Interviewer: What is the target, and where does the binder sit on it?

Designer: It is pantetheine-phosphate adenylyltransferase from Nitrososphaerota, an enzyme of coenzyme A biosynthesis. The binder is a 124-residue nanobody, and its site takes in one face of a helix, a neighbouring strand, and a short helical patch with a loop beside it. All structures and binding outcomes here are predictions, with no affinity measurements behind them.

Interviewer: The target sequence is: MLRLVAATGGTFDILHRGHKVLLSAALQYDDTIIGLCSDEFVFRRGKYITHKYDVRLQNLTSFIQYKFPDVQYTILQLDDDFGPAVLKSSVNVLVCSEETAHMGDILNNMRLERQLPAVEIVVVPMVRGSDGTRISTSRIRDKIIDKDGNKILSCG

The starting nanobody is: QVQLVESGGGMVQPGGSLRLSCAASGFTFSKSKMSWVRRAPGKGPEWVSTITASGGSTSYADSVKGRFTISRDNAKNTLYLQMNSLKPEDTALYYCTALVRSVDSSGVYVTPYWGQGTQVTVSS

Numbering runs sequentially along each chain and follows no antibody scheme. What happens with the binder swap Lys33 to His, in CDR1?

Designer: That mutant is predicted to bind worse than the start, which remains the working design. Lys33 forms a salt bridge with the target's Asp54, and with histidine the complex cannot be modelled reliably. Histidine is shorter and mostly uncharged at neutral pH, so it probably cannot maintain that pairing.

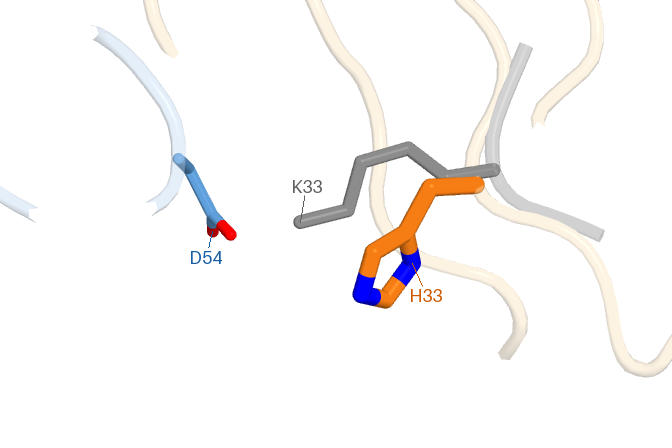
Lys33 to His beside the target's Asp54, with the old side chain in gray, the new one in orange and target residues in blue. Each close-up shows one of several predicted models, with close polar atoms joined by dashes; the description keeps to bonds found in a majority of the models.

Interviewer: And Gly107 to Pro, in CDR3?

Designer: Predicted affinity is lower. Gly107 only grazes the target's Leu76, and the mutant has no dependable placement. Glycine allows backbone angles that proline forbids, so the cost may lie in the shape of the loop.

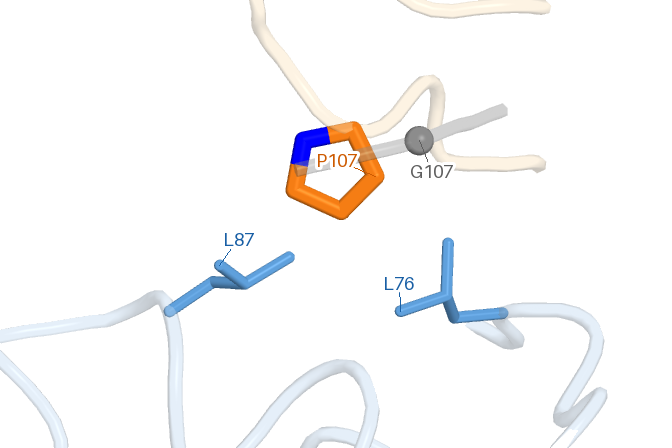
Gly107 to Pro, with the target's Leu76 and Leu87.

Interviewer: What about Tyr109 to Pro, in the same loop?

Designer: It is predicted to bind far worse. Tyr109 rests against the target's Leu76 and Ala85, and no trustworthy complex emerges with proline. The swap removes the aromatic ring and restricts the backbone, and either could matter.

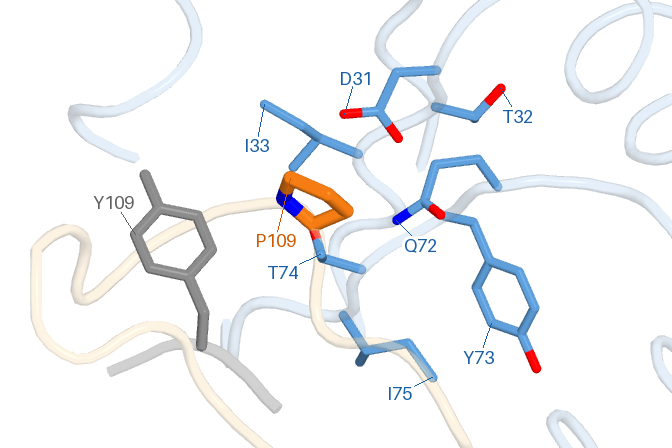
Tyr109 to Pro, laid onto the earlier design's pose, with target residues including Ile33, Thr74 and Ile75.

Interviewer: How does Thr111 to Val fare?

Designer: It is predicted to weaken binding greatly. Thr111, in CDR3, lies against the target's Thr74. Valine is nearly the same shape, with a methyl replacing the hydroxyl, which suggests that the polar group matters. The mutant's position is uncertain, though, and the original contact doesn't explain so large a drop.

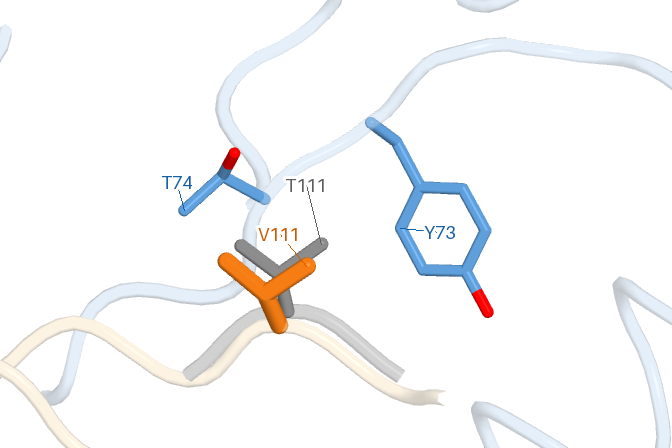
Thr111 to Val, near the target's Tyr73 and Thr74.

Interviewer: What does Tyr109 to Glu do?

Designer: Predicted affinity is much lower, and the model settles on no reliable arrangement. The target's Leu76 and Ala85 offer a nonpolar surface that suits a ring. A carboxylate would probably pay to shed its water there and get little back.

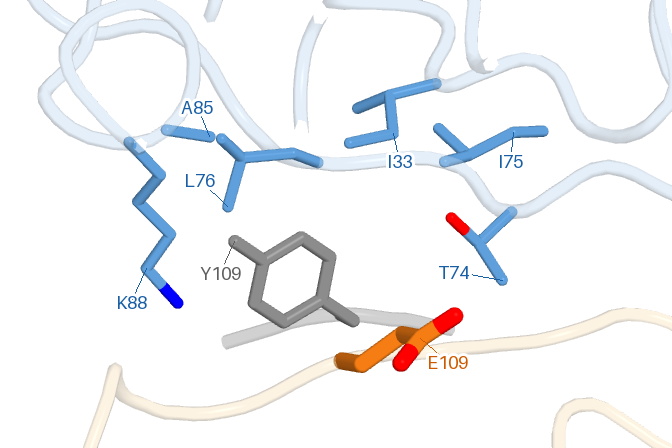
Tyr109 to Glu, overlaid on the earlier design's pose, with target residues including Leu76, Ala85 and Lys88.

Interviewer: And Pro112 to Trp?

Designer: This mutant is predicted to bind far worse. Pro112, late in CDR3, nestles against Thr61 on the target's helix and Tyr73 on its strand. The new contacts are uncertain, but tryptophan may be too bulky for that junction, and it gives up proline's backbone restraint.

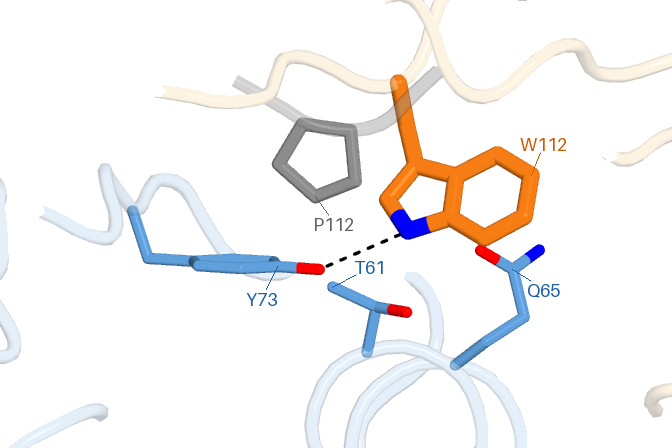
Pro112 to Trp, with the target's Thr61, Gln65 and Tyr73.

Interviewer: What comes of Ser106 to Asn?

Designer: It is predicted to weaken binding. Ser106, in CDR3, touches the target's Pro84 and Ala85 and hydrogen-bonds to its Lys88. Asparagine can form hydrogen bonds too, but its longer, polar amide may fit poorly against that small nonpolar patch. There is no dependable model of the mutant complex to confirm this.

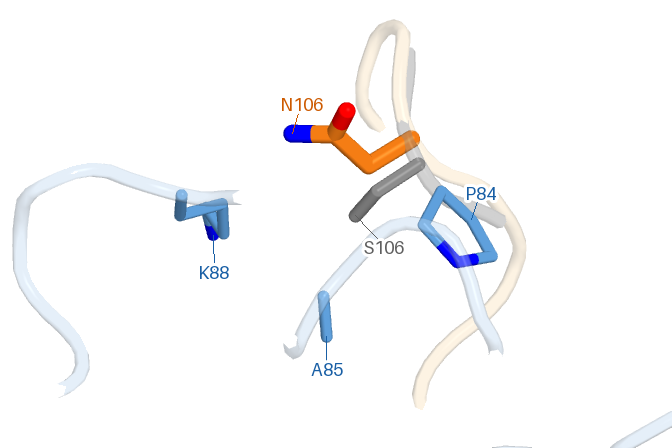
Ser106 to Asn, beside the target's Pro84, Ala85 and Lys88.

Interviewer: How about Lys33 to Leu?

Designer: Predicted affinity is lower, and the binder cannot be placed with confidence. Leucine is a plain hydrocarbon and cannot form the salt bridge to the target's Asp54. Together with the histidine result, that suggests this position benefits from a positive charge with some reach.

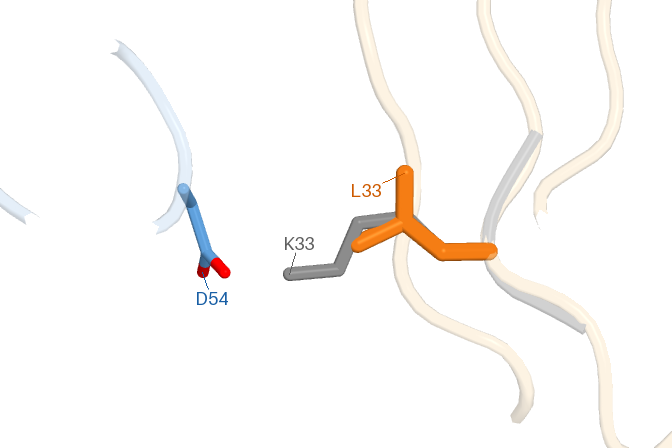
Lys33 to Leu, superimposed on the earlier design's pose, with the target's Asp54.

Interviewer: And Gly107 to Met?

Designer: It is predicted to bind worse, so the start is still the working design. Methionine could in principle build on glycine's faint contact with the target's Leu76, but no convincing complex results. As with proline, the loop may miss glycine's flexibility or small size.

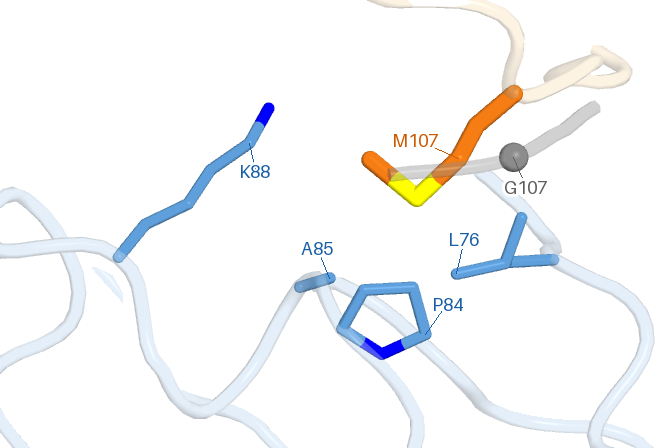
Gly107 to Met, with the target's Leu76, Pro84, Ala85 and Lys88.

Interviewer: What does Ser106 to Thr do?

Designer: It is predicted to bind far better, and this mutant becomes the working design. Serine touches the target's Pro84 and Ala85 and hydrogen-bonds to Lys88, whereas threonine sits against Pro84 and Lys88 without that hydrogen bond. Threonine keeps the hydroxyl and adds a methyl close to the backbone, which may fill the space or steady the loop in a way asparagine cannot. The contacts alone don't account for the size of the gain.

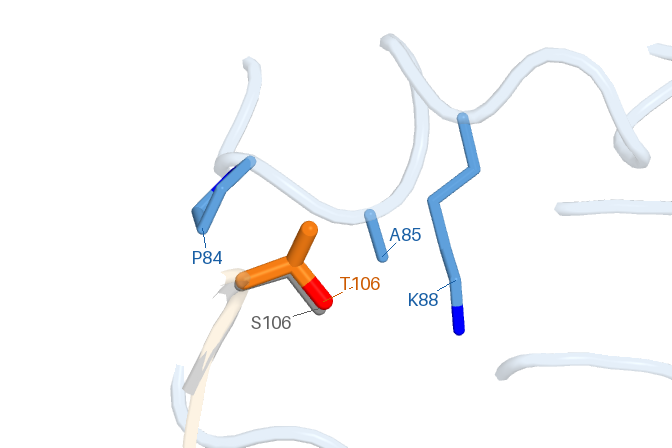
Ser106 to Thr, beside the target's Pro84, Ala85 and Lys88.

Interviewer: With Thr106 in place, what about Val110 to Tyr?

Designer: Predicted affinity is higher, so the working design now carries both swaps. Val110, in CDR3, makes a backbone-to-backbone hydrogen bond with the target's Ile75. Tyrosine keeps it and also reaches Tyr53 and Leu57 on the target's helix, and that aromatic and nonpolar packing plausibly supplies the gain. Elsewhere, the binder's Leu99 picks up the target's Thr61, while its framework Trp47 loses touch with the target's Gln58.

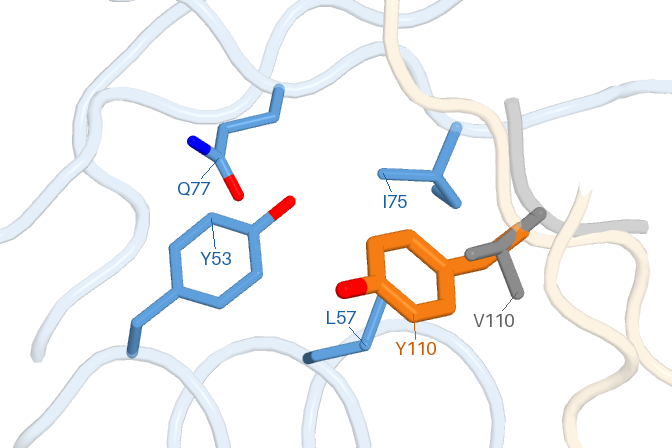
Val110 to Tyr, with the target's Tyr53, Leu57, Ile75 and Gln77.

Interviewer: How does Tyr109 to Phe compare?

Designer: It is predicted to bind worse than the working design, so tyrosine stays. Phenylalanine meets the same target residues, Leu76 and Ala85, and the binder's Asp104 even gains a salt bridge to the target's Lys88. The tyrosine hydroxyl seems to contribute something, but these contacts don't show what.

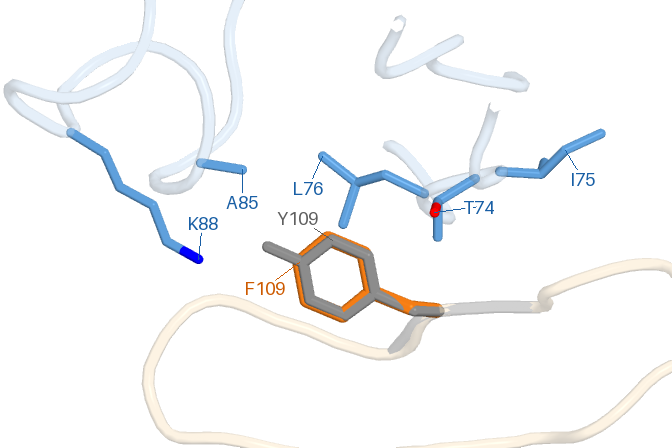
Tyr109 to Phe, with target residues including Leu76, Ala85 and Lys88.

Interviewer: And Gly107 to Glu?

Designer: That swap is predicted to weaken binding sharply. Where glycine only brushes the target's Leu76, glutamate presses against Leu76 and Pro84, and the binder's Asp104 gains its bridge to Lys88. But the binder's Thr106 loses both Pro84 and Lys88, and its Leu99 loses the target's Thr61. The new side chain appears to displace its neighbour, which fits the idea that the loop sits best with glycine here.

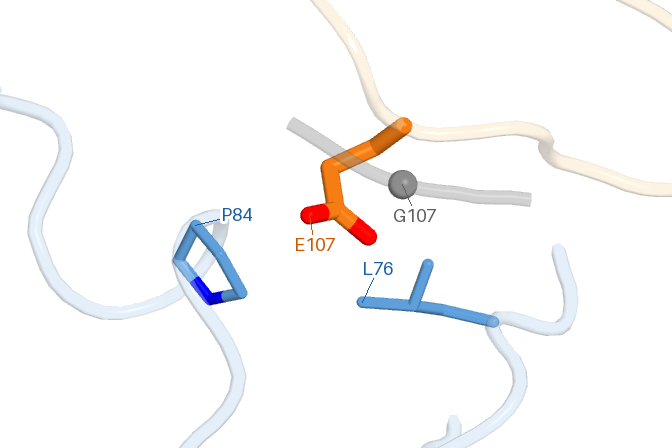
Gly107 to Glu, near the target's Leu76 and Pro84.

Interviewer: What happens with Tyr109 to Leu?

Designer: Predicted affinity is far lower, with no reliable picture of the complex. Leucine is nonpolar, like the target's Leu76 and Ala85, so greasiness alone is apparently not enough. Since phenylalanine costs less than leucine, a broad, flat ring probably matters.

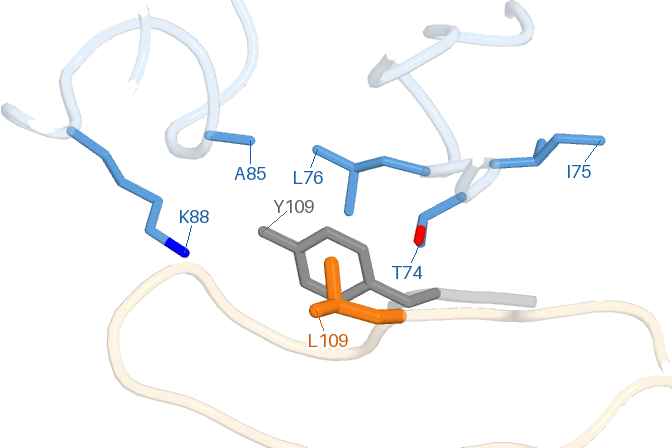
Tyr109 to Leu, with target residues including Thr74, Leu76 and Ala85.

Interviewer: What about Pro112 to Glu?

Designer: It is predicted to bind much worse. Proline's contacts with the target's Thr61 and Tyr73 give way to an arrangement too uncertain to read. Glutamate and tryptophan differ greatly yet both do badly, which points to proline's own compact, rigid ring as the likely asset.

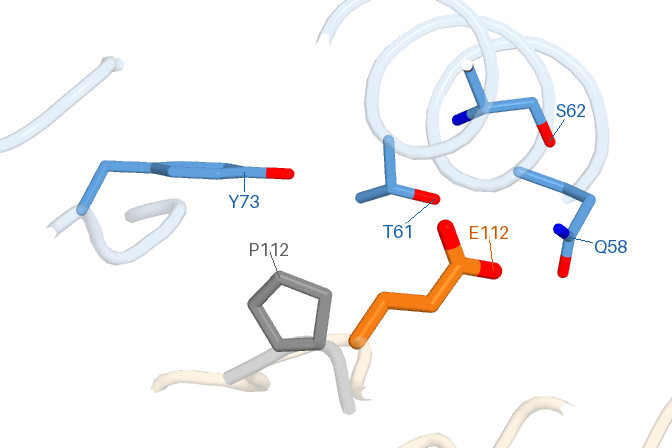
Pro112 to Glu, laid onto the earlier design's pose, with the target's Gln58, Thr61, Ser62 and Tyr73.

Interviewer: And Val108 to Phe?

Designer: Predicted affinity is lower, and valine stays. Val108, in CDR3, shares a backbone hydrogen bond with the target's Gln77. Phenylalanine loses it and only skims Ile75, Leu76 and Gln77. The binder's Tyr110 also comes away from the target's Tyr53, although its Asp104 gains the bridge to Lys88. The larger ring may pry the loop off the target's strand.

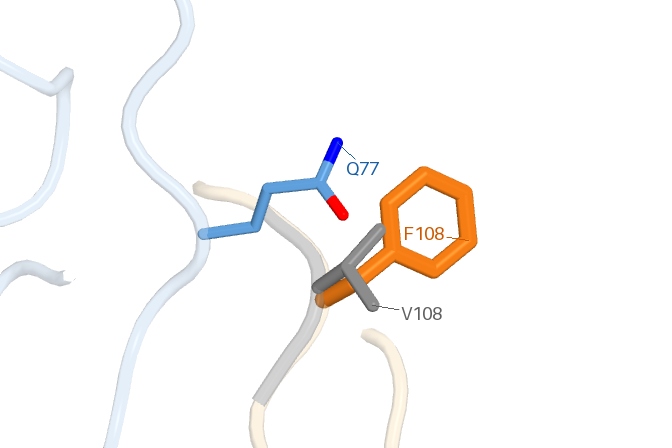
Val108 to Phe, beside the target's Gln77.

Interviewer: Which design ranks highest overall?

Designer: The one carrying Ser106 to Thr and Val110 to Tyr. It is predicted to bind far better than the start, though confidence in its modelled interface is only moderate.

Its sequence is: QVQLVESGGGMVQPGGSLRLSCAASGFTFSKSKMSWVRRAPGKGPEWVSTITASGGSTSYADSVKGRFTISRDNAKNTLYLQMNSLKPEDTALYYCTALVRSVDSTGVYYTPYWGQGTQVTVSS

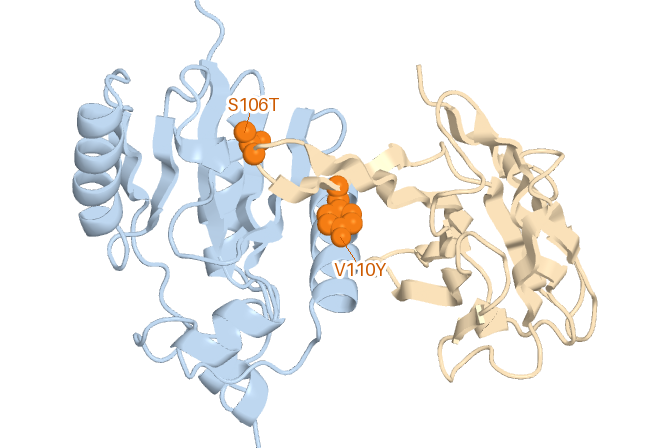
The whole final complex, with the target in pale blue, the binder in pale orange and the changed side chains, Thr106 and Tyr110, as orange spheres.

Interviewer: So what does this target want from a binder?

Designer: The predictions favor a CDR3 that lies along the target's strand, with the backbones of Val108 and Tyr110 hydrogen-bonded to the target's Gln77 and Ile75. Around that pairing, they favor tyrosine at binder position 110 to reach the target's Tyr53 and Leu57, and tyrosine at 109 over its Leu76 and Ala85. They also favor a compact threonine at 106 against the target's Pro84, Ala85 and Lys88, glycine at 107, threonine at 111 on its Thr74, and proline at 112 where helix meets strand.

Outside CDR3, they favor a positive Lys33 opposite the target's Asp54. The binder's framework residues Arg39, Pro45 and Trp114 cover the target's Ser62, Gln65 and Tyr66, and Leu99 in CDR3 meets the same helix, though no swap tests those positions.

The predictions count against replacing Gly107, putting a bulky ring at 108, or giving up the charge at 33, and most strongly against glutamate at 107 or losing the ring at 109, the hydroxyl at 111 or the proline at 112. An added contact is not enough by itself, since several mutants gain the Asp104 salt bridge and are still predicted to bind worse. What the predictions favor is extra packing that leaves the loop's fit along the strand intact.